The target is a type IV Mrr domain-containing restriction endonuclease protein from an unclassified Caldivirga.

Target sequence: MNVIDALLKLKVNLCDNERCVQRYLASLLGADVNVIINGYEVDVYGVGLAIEVKVNPRPYDGVGQAIALKRVLGISNVWLIHVFLRGYVNLSKHCGDLNLMLKGLDINYAVVSNDGLCLNGVLLK

Starting minibinder: QTIIEELKEALASAAEESGDFTDEEKAAFAEFEAVEKQSGRGSREYREREARLIARGLRLLKRRLQ

Computed backbone of the complex, before any changes:
Amino acid sequence: MNVIDALLKLKVNLCDNERCVQRYLASLLGADVNVIINGYEVDVYGVGLAIEVKVNPRPYDGVGQAIALKRVLGISNVWLIHVFLRGYVNLSKHCGDLNLMLKGLDINYAVVSNDGLCLNGVLLK
Amino acid sequence: QTIIEELKEALASAAEESGDFTDEEKAAFAEFEAVEKQSGRGSREYREREARLIARGLRLLKRRLQ
């Protein structure tokens, strides 16, 4: 099961905080949680995979951390995953802003809510 | 590690678990392979094609989950 499979199966209403989401994703992926590498905490860590998770974030939250995982740690498959557990999100605007910040950086990203999914700038409702 | 590679892996895994590729999925897979060979990945044309393929791949995967 890869990250796309996990995102499609993720049920955000089963979690009430960021740590729960991290553990849920790690369980789906068979990955480790909260691994420290060269002084950087990696939220979800697998073979050639690092995921930064932010719950109810502003569009720029976690971008710097994801860049560090990619550029400083040299991890080949880096994801930034923004998750909205409850409440309203303008998915199109949020995902568009995130896309502008991350395009061209070889970092995969997603926005997940109860109402839809955005993946690398592409909205799925 | 690219999003297209991730889509291909997810579709292949789904086909192994629940049956052979559909004709629509076979066509999508051919397009994924074609875009991987395409140059000019920073161009607007490439990004628009990639976005369409991501949407198509996600729709196909969502269909298998239902």

All structures and effects described here were computed with a prediction model, and real binding may differ.

## Glu6 to glutamine

The first change was E6Q. In the binder's first helix, Glu6 hydrogen-bonded to the target's Asn2 and Asn77 and rested against Ile4 and Trp79. The variant was predicted to outperform the starting design, and it became the current lead. Gln6 gave up the side-chain bond to Asn2, kept the other contacts and gained a hydrogen bond to Trp79. A neutral amide probably suited this partly greasy spot better than a charge.

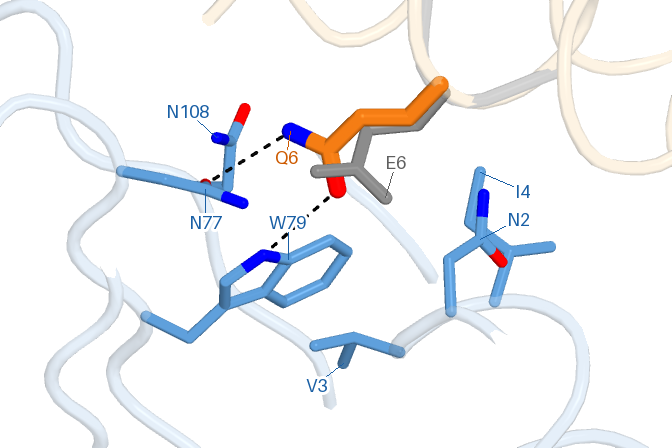
E6Q, with the old side chain gray, the new one orange, and target residues including Asn2, Asn77 and Trp79 blue. Each close-up shows one of several predicted models, with close polar atoms joined by dashes; the text counts only contacts that most of the models share.

## Glu9 to serine

Next came E9S, where the binder's Glu9 only grazed the target's Asn2. Taken alone, this change was expected to weaken binding relative to the current lead, and it was dropped. Ser9 grazed Asn2 too, so the contacts offered no explanation.

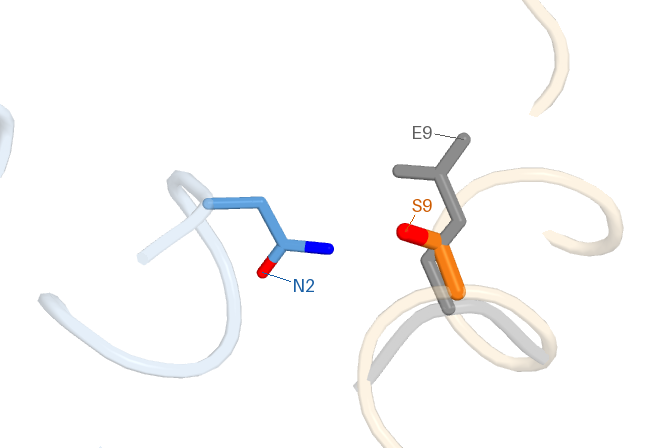
E9S beside the target's Asn2.

## Gln6 to glycine

Q6G removed the side chain that reached the target's Ile4, Asn77 and Trp79. With the current lead as the baseline, it lowered predicted affinity. Gly6 kept only the backbone hydrogen bond to Asn2, and the binder shifted, its Ile3 leaving the target's Ile4. Lost packing and a floppier helix were plausible causes.

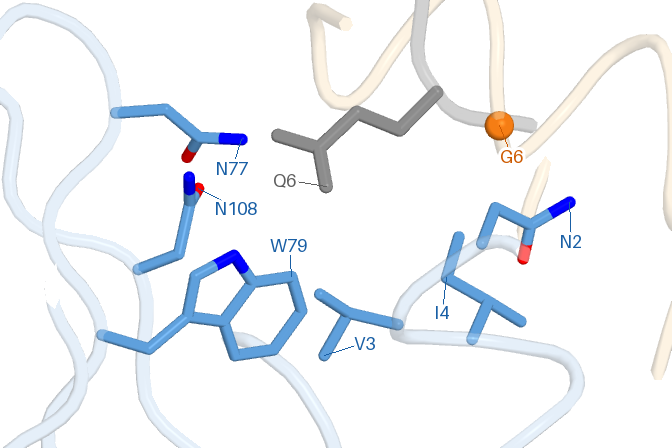
Q6G with the target's Asn2, Ile4, Asn77 and Trp79.

## Threonine at 6, tyrosine at 10

Q6T came with A10Y, at an alanine that lightly brushed the target's Asn2 and Asp5. The pair was predicted to underperform the current lead badly. Thr6 touched Asn2 and Ile4 but no longer Asn77 or Trp79. Tyr10 lay against Ile4, Asp5 and Leu8 and hydrogen-bonded to Asp5, yet the binder shifted, bringing its Glu50 near the target's like-charged Asp106. Either change could have been responsible.

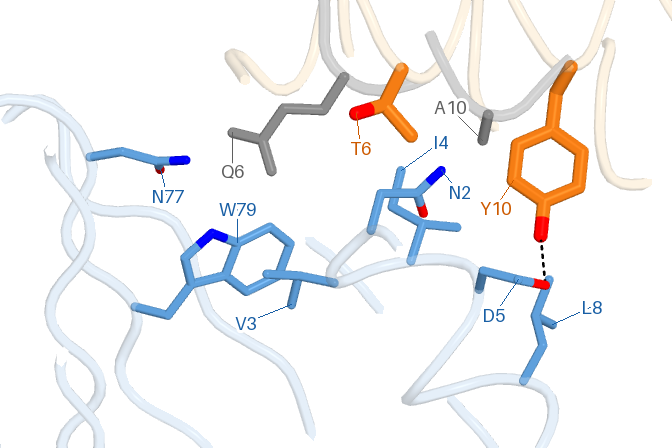
Q6T and A10Y with the target's Ile4, Asp5, Leu8 and Trp79.

## Arginines at 1 and 9

Q1R was paired with E9R, at the glutamate skimming the target's Asn2. The binder's Gln1 lay against the target's Asn77 and hydrogen-bonded to Ser76, Asn77 and Asn108. This variant was expected to bind far less tightly than the current lead. Arg1 merely brushed Asp106, Arg9 stayed peripheral, and the binder's Gln6 lost Trp79. The loosened N-terminus may have been costly, though neither change was tested separately.

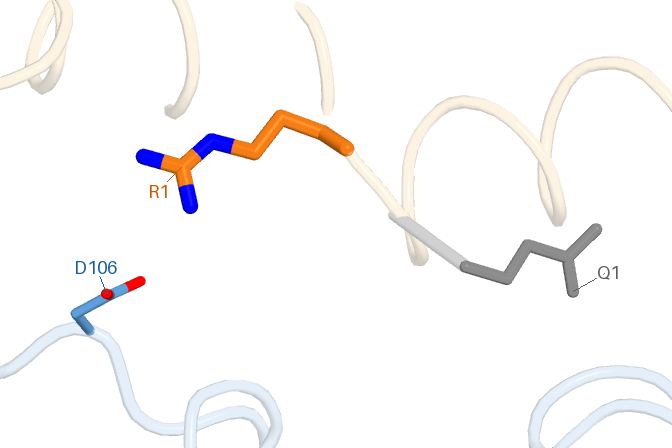
Q1R near the target's Asp106, with the old binder laid onto the new pose.

## Methionine at 1, serine at 2

Q1M replaced that same well-connected glutamine, while T2S altered a loop residue with no lasting target contact. Together they raised predicted affinity, and this variant became the current lead. Met1 kept the backbone bonds to the target's Ser76 and Asn108 and still lay against Asn77, without hydrogen-bonding to it. Ser2 stayed free. That lost bond was apparently dispensable, but the contacts did not explain the gain or credit either change.

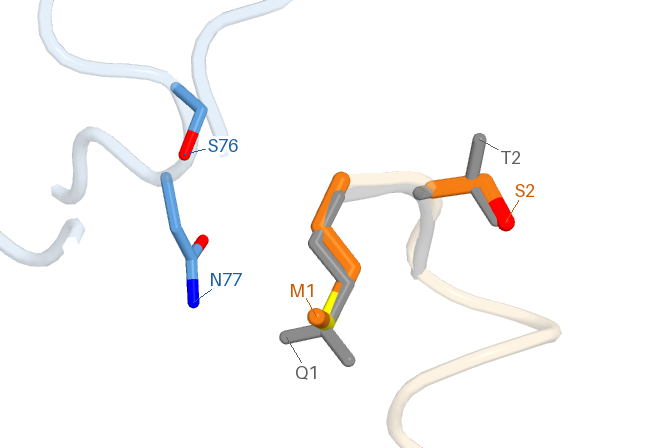
Q1M and T2S with the target's Ser76 and Asn77.

## Tyrosine at 6, glutamate at 61

Q6Y replaced the glutamine beside the target's Trp79, and L61E replaced a third-helix leucine touching the target's Leu8. The variant was predicted to fall far short of the current lead. It could not be placed reliably on the target. A crowding ring or a charge on a hydrophobic patch might each have been to blame.

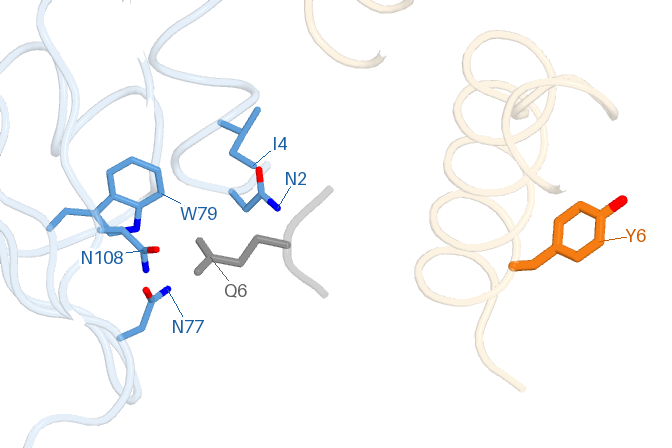
Q6Y laid onto the earlier design's pose, near the target's Ile4, Asn77 and Trp79.

## Phenylalanine at 3, serine at 7

I3F came with L7S. The binder's Ile3 nestled among the target's Ile4, Trp79, Leu119 and Asn120, and its Leu7 also covered Ile4. Binding was expected to be much weaker than for the current lead. No trustworthy pose emerged. Phenylalanine may have overfilled the site, or serine may have left Ile4 exposed.

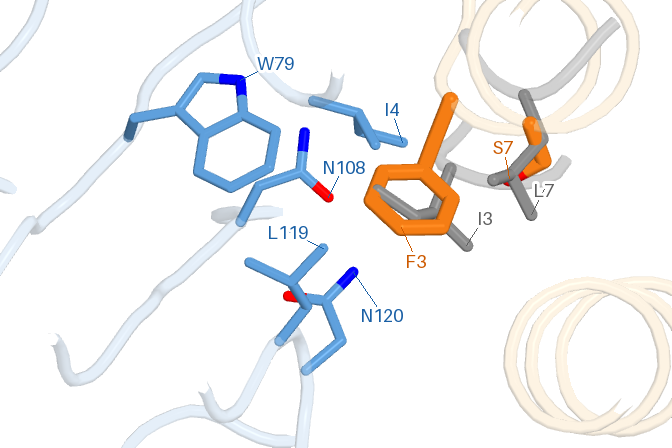
I3F and L7S with the target's Ile4, Trp79, Leu119 and Asn120.

## Ala10 to phenylalanine

A10F enlarged the binder's alanine bordering the target's Asn2 and Asp5. Against the current lead, it sharply lowered predicted affinity. Phe10 found no stable contact, the binder shifted, and its Met1 lost Ser76, Asn77 and Asn108. As with the earlier tyrosine variant, a large ring here seemed to displace the helix.

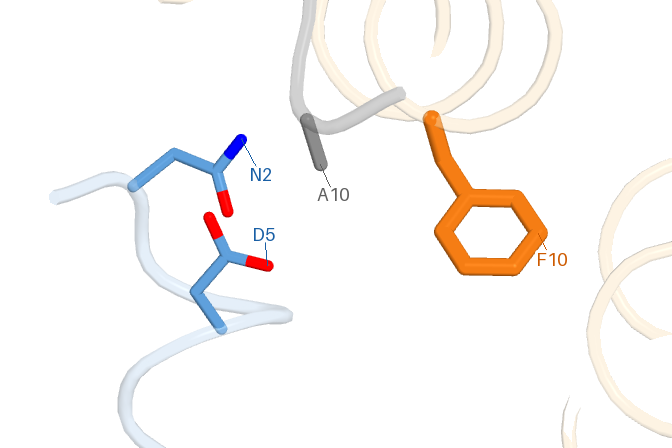
A10F beside the target's Asn2 and Asp5.

## Ala10 to serine

A10S added a hydroxyl to that same lightly engaged alanine. The variant was predicted to perform about like the current lead, so alanine stayed. Ser10 hydrogen-bonded to the target's Asn2 and Asp5, perhaps just repaying the cost of shedding water and of serine's weaker preference for helices.

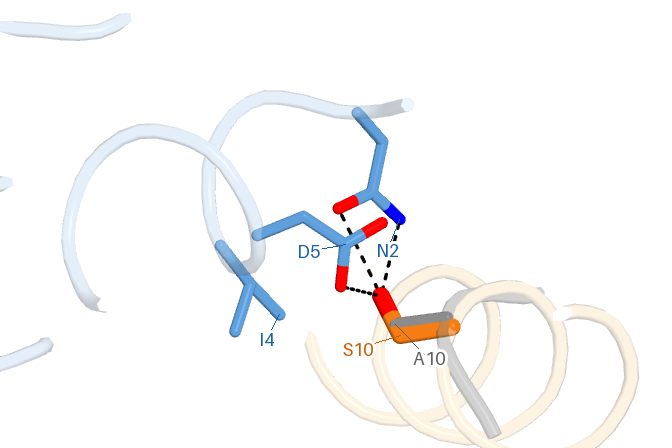
A10S with the target's Asn2, Ile4 and Asp5.

## Ile3 to methionine

I3M changed the binder residue cradled by the target's Ile4, Trp79, Leu119 and Asn120. On its own, it was expected to bind far less tightly than the current lead. Met3 kept those neighbors and added Asn108, while the binder's Leu65 lost the target's Lys9. The contacts hardly explained so large a drop; isoleucine's stiffer, branched shape may have mattered.

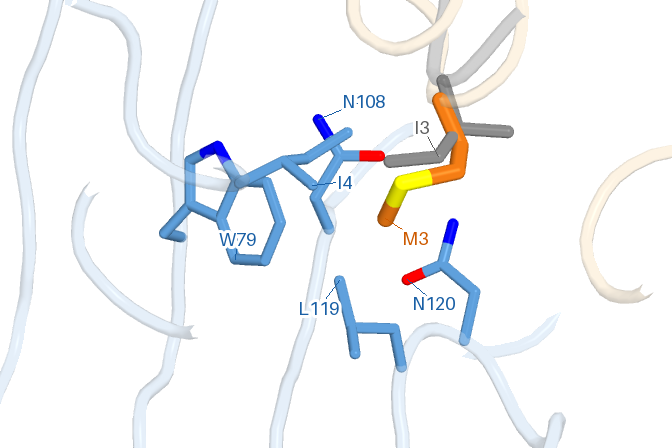
I3M among the target's Ile4, Trp79, Asn108, Leu119 and Asn120.

## Threonine at 3, tyrosine at 7

I3T and L7Y altered the binder's isoleucine and leucine that both leaned on the target's Ile4. Predicted affinity fell far below the current lead's, and the pose became uncertain. Threonine is branched but smaller and polar, while tyrosine is bulky, so either could have spoiled this hydrophobic cluster.

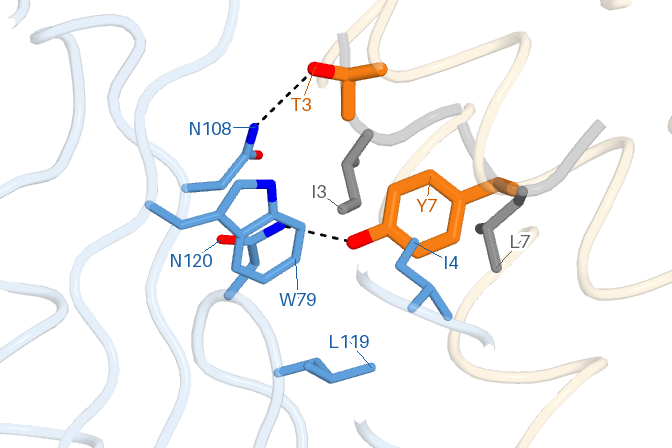
I3T and L7Y with the target's Ile4, Trp79 and Leu119.

## Methionine at 6, tryptophan at 55

Q6M replaced the glutamine hydrogen-bonded to the target's Asn77 and Trp79, and A55W replaced a third-helix alanine skimming Val122. The variant was predicted to underperform the current lead. Met6 touched Asn2, Val3, Ile4 and Trp79 but lacked the amide's bonds, while Trp55 still only skimmed Val122. The binder shifted, and its Met1 lost Ser76 and Asn108. The missing amide was a plausible cause, though tryptophan could have contributed.

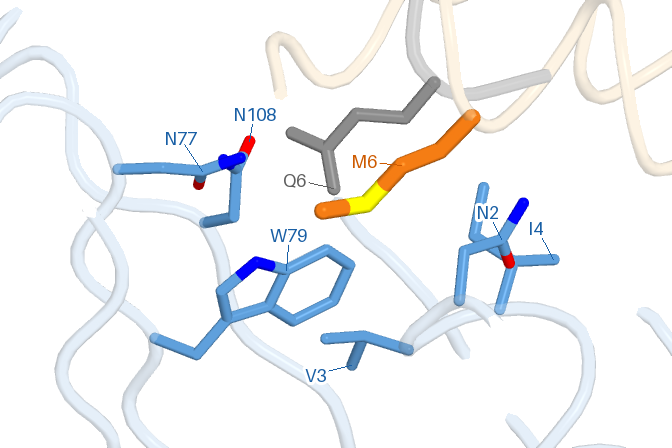
Q6M with the target's Asn2, Val3, Ile4, Asn77 and Trp79.

## Lys62 to arginine

K62R changed a third-helix lysine that hydrogen-bonded to the backbone of the target's Lys125. This variant was expected to bind about as tightly as the current lead, and it was not kept. Arg62 preserved the bond and rested against Leu124, suggesting that either long, basic side chain could serve.

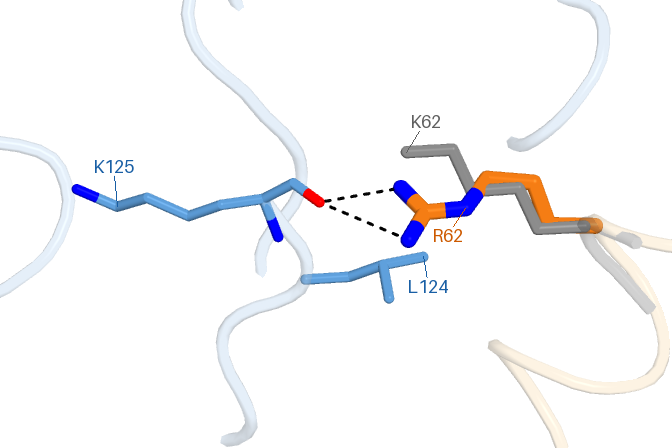
K62R with the target's Leu124 and Lys125.

## Ala10 to glycine

A10G removed the binder's methyl group near the target's Asn2 and Asp5. With the current lead as the baseline, it greatly lowered predicted affinity. Gly10 still brushed both residues, but the binder's Met1 lost Ser76 and Asn77, and its Gln6 lost the bond to Asn77. Glycine probably loosened the helix that positioned them.

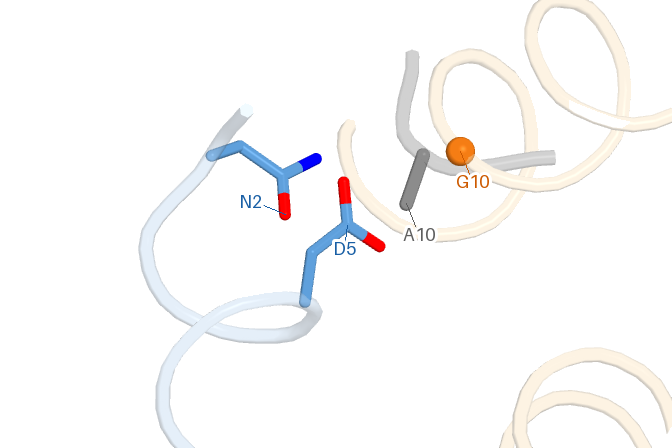
A10G beside the target's Asn2 and Asp5.

## Phe21 to methionine

F21M changed a binder loop residue with no persistent target contact. The variant was predicted to outperform the current lead and took its place. Met21 also stayed off the target, so any benefit was presumably indirect.

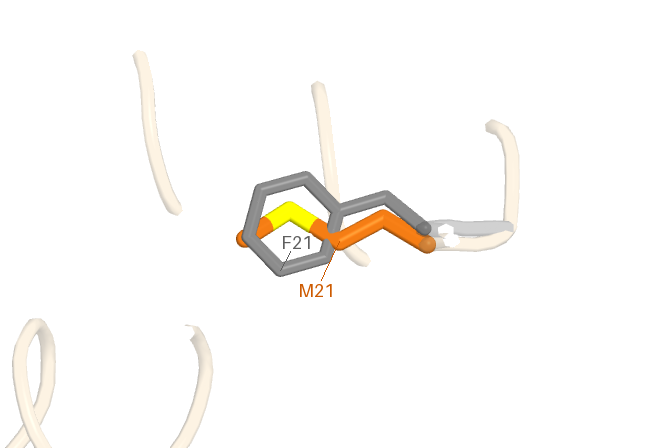
F21M, with no target residue close enough to be drawn.

## Serine at 10, alongside Met21

A10S was tried again, now with Met21 present, at the binder's alanine bordering the target's Asn2 and Asp5. It was expected to bind about as tightly as the current lead, and alanine was retained. Ser10 again hydrogen-bonded to both residues, without evident benefit.

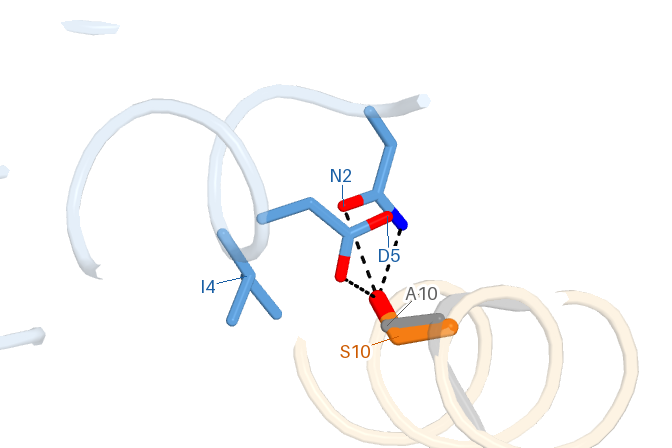
A10S near the target's Asn2, Ile4 and Asp5.

## What the predictions favored

The best design carried Q1M, T2S, E6Q and F21M. It had a confidently modelled interface and was predicted to be far better than the start.

Final sequence: MSIIEQLKEALASAAEESGDMTDEEKAAFAEFEAVEKQSGRGSREYREREARLIARGLRLLKRRLQ

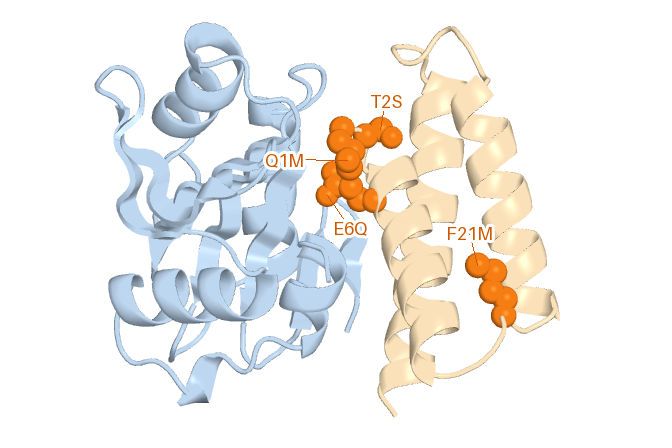
The final complex, with the target pale blue, the binder pale orange and the changed side chains as orange spheres.

The predictions favored a binder whose first helix covered the target's Ile4 and Trp79. Binder position 3 did best with branched, hydrophobic isoleucine, supported by Leu7. Position 6 did best with glutamine, which combined packing with hydrogen bonds to Asn77 and Trp79. Position 1 held the target's Ser76 and Asn108 through backbone bonds, and methionine suited it. Position 10 needed a small side chain, alanine or serine.

On the binder's third helix, hydrophobic Ile54, Leu58, Leu61 and Leu65 met the target's Val122, Leu119, Leu124, Leu8 and Lys9, although none was tested alone. Position 62 accepted lysine or arginine.

The predictions disfavored glycine at 6 or 10, a large ring at 10, methionine at 3, serine at 9, and arginines together at 1 and 9. Extra contacts offered little by themselves, and the favored designs kept the N-terminus and first helix seated on the target.